Mutations in a nanobody against a C2 domain-containing protein

Target, a C2 domain-containing protein from Pentapetalae: MSSDIVNPSPLLKIDIISAQDLASVSHSMRTYAVAWVHPDRKFSTRVDTRGQCNPTWNDKFVFCVDQEFLRRETSAVMVEIYAVHWFRDVLIGTVRVLVSNFAPPSSWPFRRKQLIGMRVVALQVRRPSGRPQGILNVGGTLLDSSMGSKPLYTQ

Starting nanobody, numbered sequentially along the chain: QVQLVESGGGSVQAGGSLRLSCAASGNISSLIRMGWFRQAPGKEREGVAALDLDDGSTYYADSVKGRFTVSLDNAKNTVYLQMNSLKPEDTALYYCAAPSSDLRPTPNPQRSYGYWGQGTQVTVSA

Backbone model:
Amino acid sequence: MSSDIVNPSPLLKIDIISAQDLASVSHSMRTYAVAWVHPDRKFSTRVDTRGQCNPTWNDKFVFCVDQEFLRRETSAVMVEIYAVHWFRDVLIGTVRVLVSNFAPPSSWPFRRKQLIGMRVVALQVRRPSGRPQGILNVGGTLLDSSMGSKPLYTQ
Amino acid sequence: QVQLVESGGGSVQAGGSLRLSCAASGNISSLIRMGWFRQAPGKEREGVAALDLDDGSTYYADSVKGRFTVSLDNAKNTVYLQMNSLKPEDTALYYCAAPSSDLRPTPNPQRSYGYWGQGTQVTVSA
Repeated sequence: MSSDIVNPSPLLKIDIISAQDLASVSHSMRTYAVAWVHPDRKFSTRVDTRGQCNPTWNDKFVFCVDQEFLRRETSAVMVEIYAVHWFRDVLIGTVRVLVSNFAPPSSWPFRRKQLIGMRVVALQVRRPSGRPQGILNVGGTLLDSSMGSKPLYTQ
Repeated sequence: QVQLVESGGGSVQAGGSLRLSCAASGNISSLIRMGWFRQAPGKEREGVAALDLDDGSTYYADSVKGRFTVSLDNAKNTVYLQMNSLKPEDTALYYCAAPSSDLRPTPNPQRSYGYWGQGTQVTVSA
């Protein structure tokens, strides 16, 4: 009997693709995004240096999550968008990326386990004031780790 | 990965001038800006001046605007801080700093500068 039986955990792949019409917080904007499920383990995209208020990052991150996380209607990947600034980077806005955008509702007991391709959604960016300004384009793929041969999108 | 070395600190009377230098070495090709910070005894570290390495633009804290000038010598990979009309409240340990290499910022934006020199003391007497 193996002493190292590991139960597979679902993988949530998030592609931070691009944004549009971001608030302008400086004359020449260079931007990046920060994403997390747990705030003590955050990831940053590369900096976009050419798109100003309409950046393209094309970065991807994989989160290990559990089934309870996937079942909750409120589970989200948090995304913050920053402009590079002189002494401290400036928060442009925040997006709460609900996992339900990429996963079936927990009430469906006999759903297909695999989706073909990445789902892409356009989500509203919220300024620190709470007002909407800008759109984040984000892709999501939910992988069943028992099907570990499922293709990953490239960066 | 990146090493920053400050020099040029010292003591001067109010109204005087000093020029600080920050020599950068190592894997510096990915740096997008460099900045000067200072910390007076009992106070938090604050930004003083910054230089964008791509377009040459500069930014100054209000407390030093018009008195301090930051500049770059590309040939020597050295950033300067010219400090004129010095005041006793300018007394501090001055640091140069740069963001992390590879153009991928740390996930904590309040600590976006990742490379720091050891600092050079500036003392301005009344």

All structures and binding changes described here come from computer prediction, and none from laboratory measurement.

1. Q: In the starting nanobody, the first reference, I32 grazes target R30, R33 hydrogen-bonds to the backbone of target H85, and R111 has no steady partner. What does I32L+R33M+R111K do? A: It is predicted to impair binding. The model cannot place the candidate reliably. Methionine cannot form the arginine's hydrogen bond, but with three simultaneous mutations the cause stays open.

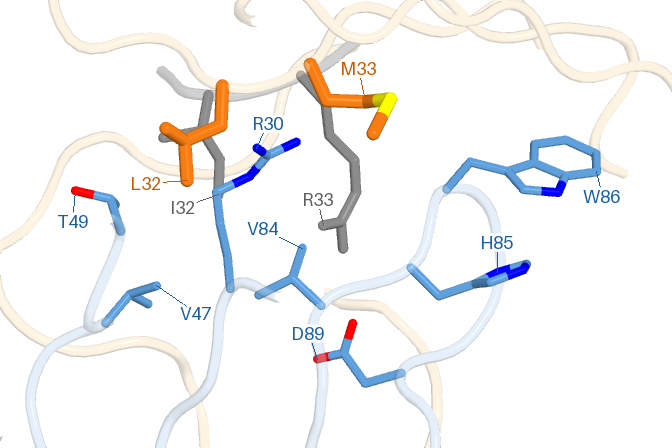
R33M and I32L near target R30, H85 and W86, with old side chains gray, new ones orange and target residues blue. In every panel, a dashed line is a polar contact in that particular model; the text counts only contacts that most of the models share.

2. Q: Binder S57, in CDR2, brushes target W86. How does I32V+R33L+S57R fare, changing it along with the CDR1 residues beside target R30 and H85? A: This candidate is less likely to bind, by the model, and has no dependable pose. Leucine lacks a hydrogen-bonding side chain and arginine is much longer than serine, though neither difference is shown to be responsible.

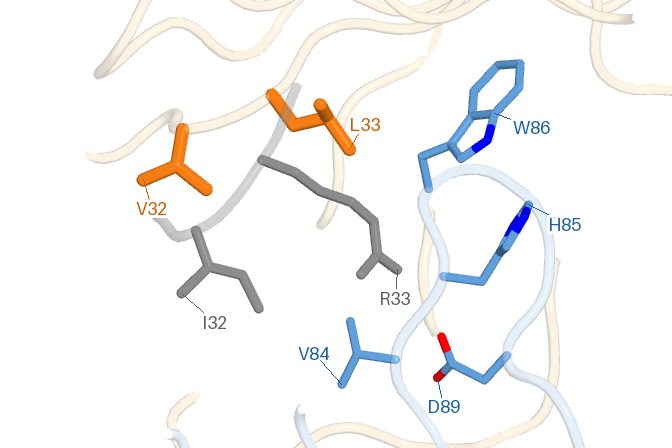
R33L and I32V with target V84, H85, W86 and D89.

3. Q: Binder A50, in CDR2, rests against target W86, while S112, in CDR3, lightly touches target F87, R88 and D89. What follows from A50V+S112D? A: Affinity is expected to fall, and the pose is uncertain. Valine may crowd the tryptophan, or the new aspartate may be repelled by target D89.

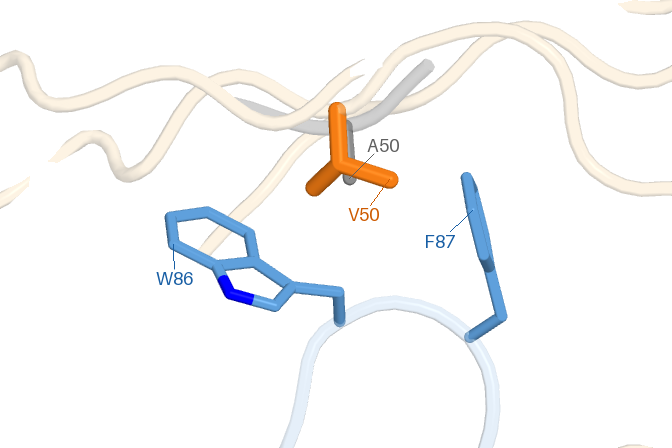
A50V beside target W86 and F87.

4. Q: Binder I32 only skims target R30, and neither R111 nor G114, in CDR3, has a steady contact. What about I32L+R111K+G114F? A: It is predicted to improve binding and becomes the reference. The pose shifts: L32 lies against target R30 and T49, K111 grazes target Y32 and D89, and F114 has no steady partner. Binder P99 and S112 reach target V84, and the S112 backbone hydrogen-bonds to target D89. Closer seating may explain the gain, but no single mutation can claim it.

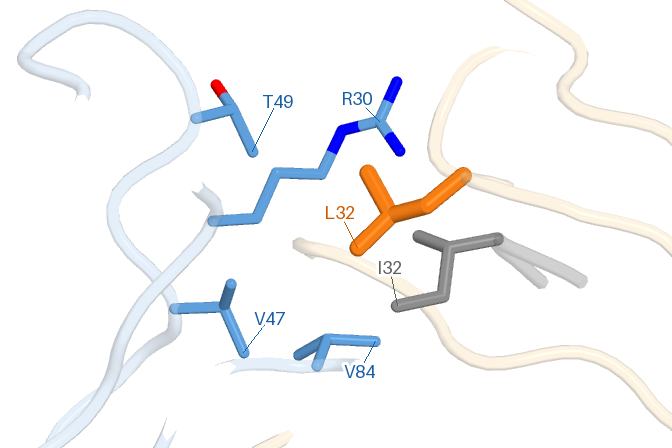
I32L among target R30, V47, T49 and V84.

5. Q: Binder R33 now bonds to the target H85 backbone and leans on target W86, but sits near the like charge of target R30. Q110, in CDR3, contacts target Y82. What is the effect of R33M+Q110R? A: It is expected to reduce affinity sharply, and no reliable pose emerges. One possibility is that arginine at 110 fits poorly near a loop that already carries target R88, but there are no contacts to confirm it.

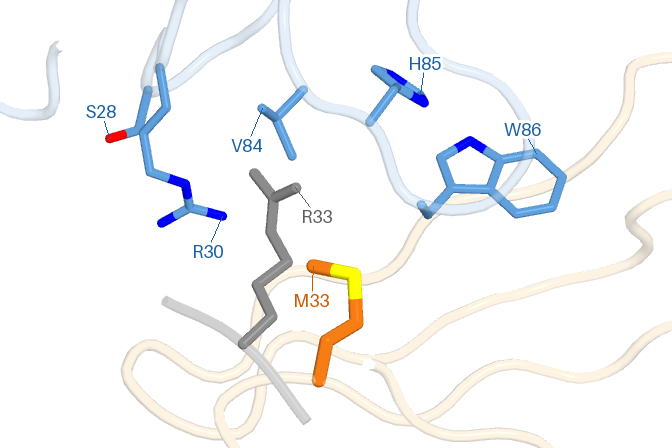
R33M with target S28, R30, V84, H85 and W86.

6. Q: Binder Y113, in CDR3, bonds to the target W86 backbone and lies against target W86 and F87, while R33 sits by target R30, H85 and W86. How does R33M+Y113N compare? A: It is far more likely to bind, by the model, and is the new reference. In a shifted pose, M33 rests on target W86 and N113 just reaches target V47 and V84. Binder F37 moves from target F87 to W86, which binder D52 and Y59 leave. The L32 backbone and D55 gain hydrogen bonds to target R30 and S28, respectively. Methionine plausibly removes repulsion while keeping a nonpolar contact, and the smaller asparagine may let the target loop resettle. Given candidates 1 and 5, R33M evidently depends on its companions.

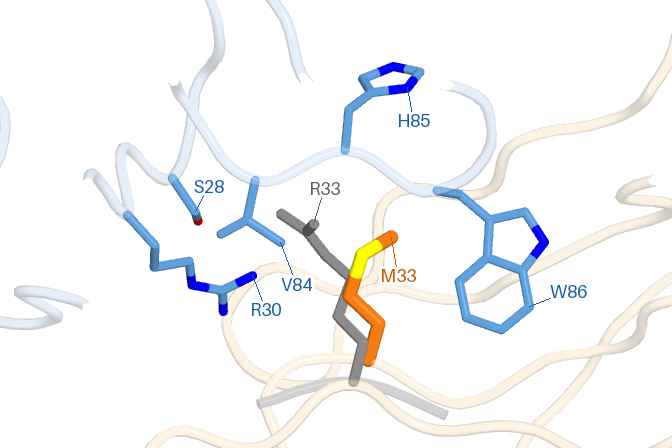
R33M shown against target S28, R30, V84, H85 and W86.

7. Q: Binder G35, in CDR1, is in faint contact with target W86, and D55, in CDR2, hydrogen-bonds to target S28. What does G35P+D55S do? A: The model predicts severely impaired binding and finds no trustworthy pose. Proline may distort the strand or take up room beside the tryptophan, and the shorter serine may miss target S28.

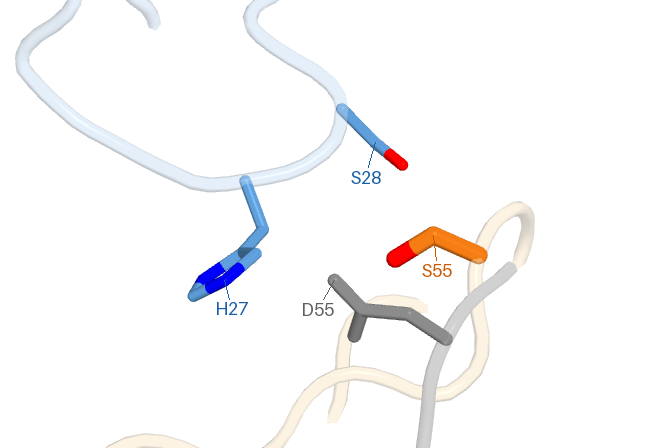
D55S near target H27 and S28.

8. Q: Binder M33 touches target W86, D52 in CDR2 forms a salt bridge with target R30, and D55 bonds to target S28. What comes of M33E+D52K+D55S? A: A large loss of affinity is expected. E33 keeps the tryptophan contact and takes over the salt bridge. K52 bonds to the target H27 backbone but brings positive charge close to target R30, and S55 has no steady partner. The replacement bridge apparently cannot offset that repulsion and the lost bond to target S28.

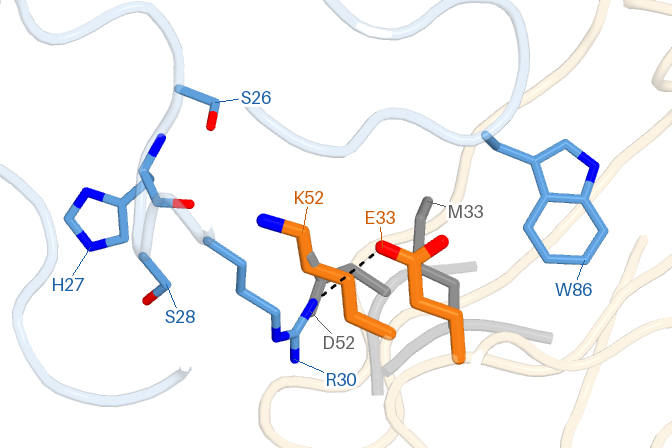
D52K and M33E with target H27, S28, R30 and W86.

9. Q: Binder L32 lies against target R30 and hydrogen-bonds to it through the backbone, while A50 meets target W86. How does L32G+A50E fare? A: It is much less likely to bind, by the model, which cannot settle on a pose. Glycine removes a contact surface, and glutamate would put a bulky charged group against the tryptophan. Either could be costly.

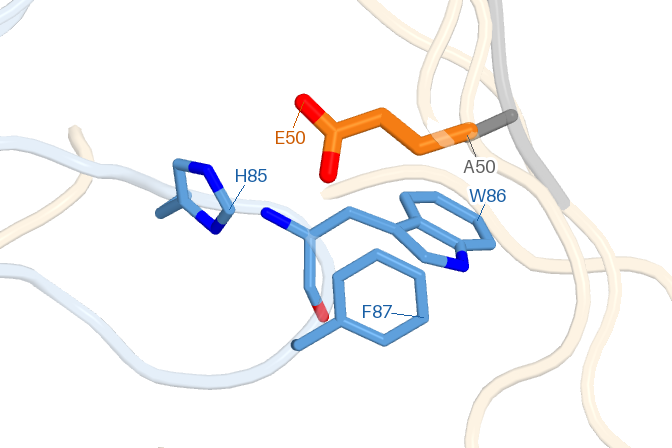
A50E with target H85, W86 and F87, laid onto the reference pose.

10. Q: Binder L32 adjoins target R30, and P107, in CDR3, sits against target V34 and K42. What happens with L32W+P107D? A: Binding is predicted to weaken. W32 spreads across target R30, V47, T49 and V84, while D107 only brushes target K42, F43 and S44. Binder P99 loses target W86, and K111 loses its bond to the target F87 backbone. The larger ring or the missing proline may unsettle CDR3, outweighing the added contacts.

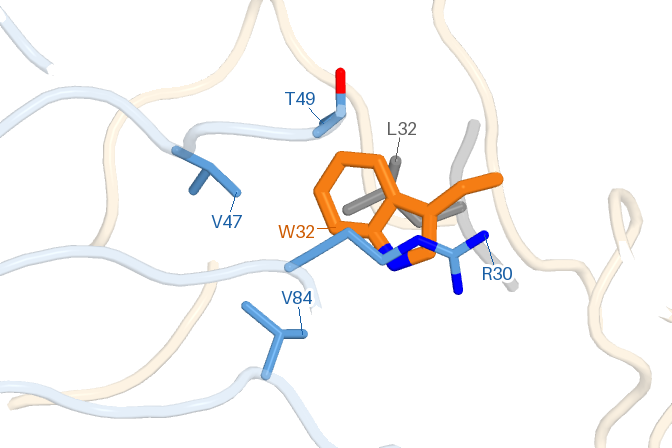
L32W among target R30, V47, T49 and V84.

11. Q: Binder L32 and A50 touch target R30 and W86, respectively, and Q110 now skims target R88 and D89. What about L32W+A50N+Q110F? A: It is expected to reduce affinity greatly. W32 covers target R30, T49 and V84, N50 still meets target W86, and F110 finds no steady partner. Binder D55 switches its hydrogen bond from target S28 to H27. Polar asparagine may suit the tryptophan poorly, though the contacts do not clearly explain so large a drop.

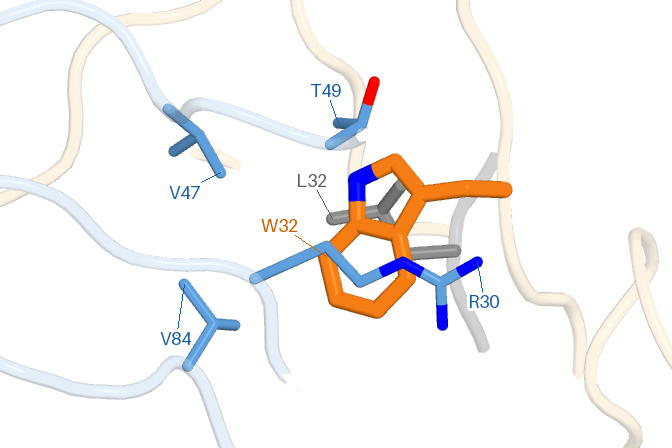
L32W with target R30, V47, T49 and V84.

12. Q: Binder D52 and D54, in CDR2, both form salt bridges with target R30. R104, in CDR3, bonds to the target S44 backbone, touches target S44 and T45, and pairs with target D59 despite nearby target R46. What does D52G+D54F+R104K do? A: This candidate is less likely to bind, by the model. G52 has no steady contact, F54 leans on target R30, and K104 keeps the backbone bond and target T45 but misses target D59. Losing these salt bridges probably costs more than the phenyl ring returns.

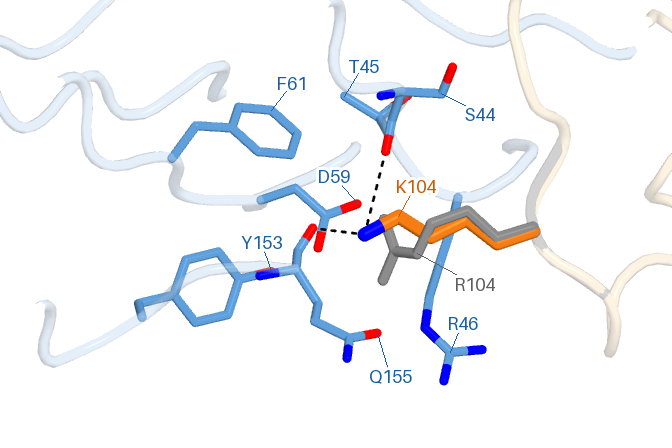
R104K with target S44, T45, R46 and D59.

13. Q: Binder R104 links target S44, T45 and D59, whereas N113 makes only glancing contact with target V47 and V84. How does R104Y+N113W compare? A: It is predicted to impair binding heavily, leaving the pose unresolved. Tyrosine cannot form the salt bridge, and tryptophan restores bulk at 113, so both are plausible causes.

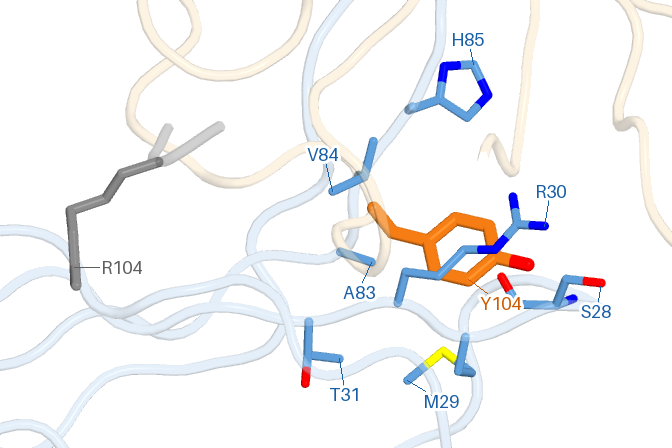
R104Y laid onto the reference pose, with target R30, T31, V84 and H85.

14. Q: Binder G35 grazes target W86, and N113 grazes target V47 and V84. What follows from G35V+N113M? A: Affinity is expected to drop steeply. V35 presses on target W86, and M113 has no steady partner. Binder F37 loses target W86, while Y59 and A61 lose target F87, with Y59 turning to W86 instead. Valine may fill space the tryptophan needs, displacing the target loop from the framework.

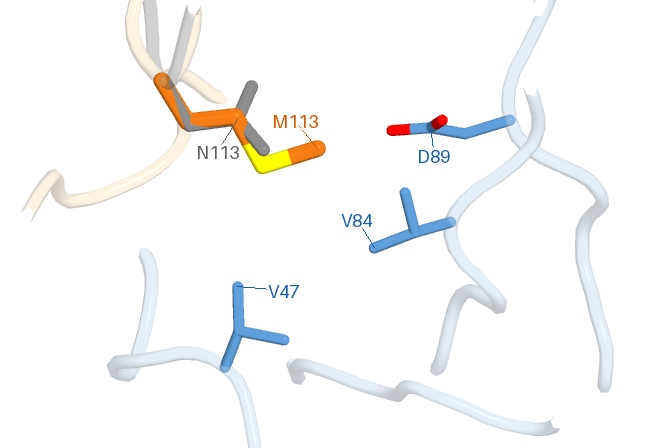
N113M near target V47, V84 and D89.

15. Q: Binder P105, in CDR3, lies against target Y32 and V47, and its backbone bonds to target S44. K111 bonds to the backbone of target W86 and F87. What is the effect of P105H+K111M? A: It is expected to enhance affinity and becomes the reference. H105 keeps the proline's contacts, while M111 has no steady partner. Binder P107 moves from target V34 and K42 to Y32, L32 reaches target V84, and D55 adds a bond to the target S28 backbone. The gain may come from these adjustments, but neither mutation is isolated.

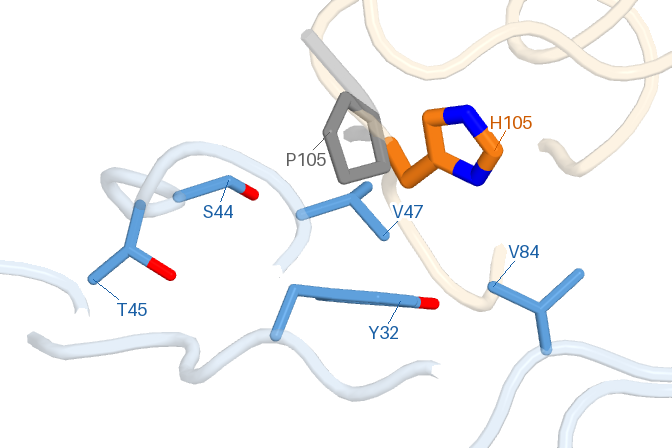
P105H with target Y32, S44, T45, V47 and V84.

16. Q: Binder A50 rests on target W86, and D52 pairs with target R30. How does A50N+D52S fare? A: It is far less likely to bind, by the model, and cannot be placed with confidence. Serine gives up the charge pairing and asparagine adds polar bulk beside the tryptophan, echoing earlier losses involving these positions.

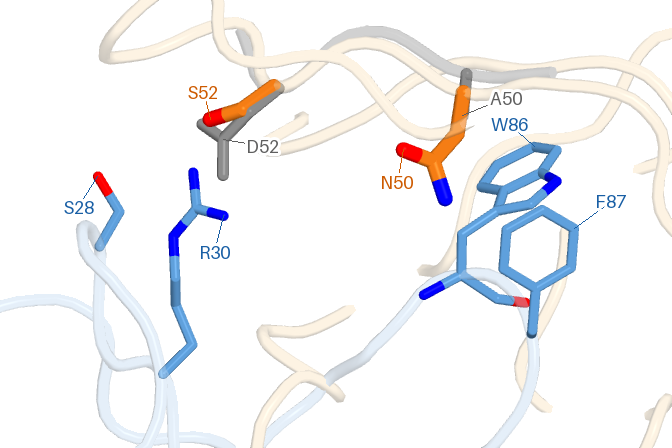
A50N and D52S with target S28, R30, W86 and F87, laid onto the reference pose.

The best design overall is candidate 15, carrying I32L+R33M+P105H+R111M+Y113N+G114F relative to the start. Its interface is modelled with confidence, and it is predicted to bind far better than the starting nanobody.

Its sequence: QVQLVESGGGSVQAGGSLRLSCAASGNISSLLMMGWFRQAPGKEREGVAALDLDDGSTYYADSVKGRFTVSLDNAKNTVYLQMNSLKPEDTALYYCAAPSSDLRHTPNPQMSNFYWGQGTQVTVSA

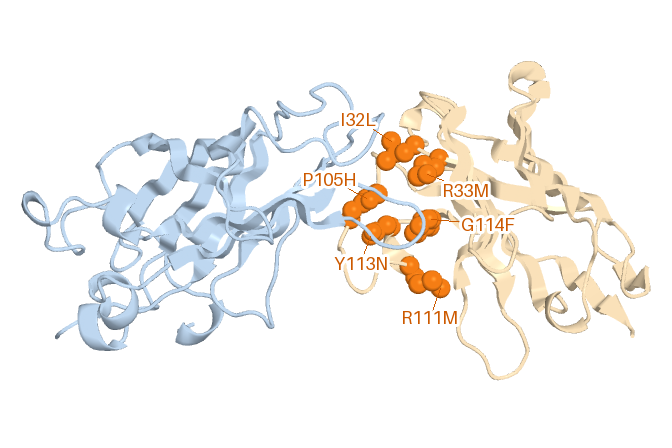
The final complex, with the target pale blue, the binder pale orange and side chains that differ from the start as orange spheres.

The predictions favor a roomy, nonpolar cradle for target W86, formed by binder M33, F37, A50, A97, P99 and F114, with Y59 and A61 against target F87. Positions 35 and 50 seem best kept small, as glycine and alanine. Around target R30 and S28, the model prefers leucine at binder position 32 and aspartates at 52, 54 and 55, supplying a salt bridge and hydrogen bonds.

In CDR3, the favored arrangement has R104 reaching target D59 and the S44 backbone, H105 against target Y32 and V47, and P107 against target Y32 and Y82. Polar Q110 and N113 hydrogen-bond to target D89.

The predictions argue against positive charge near target R30, loss of the salt bridges at binder positions 52 and 104, tryptophan or glycine at 32, and renewed bulk at 113. Because every candidate combines mutations, these preferences are inferred from patterns, and a residue that suits one background may not suit another.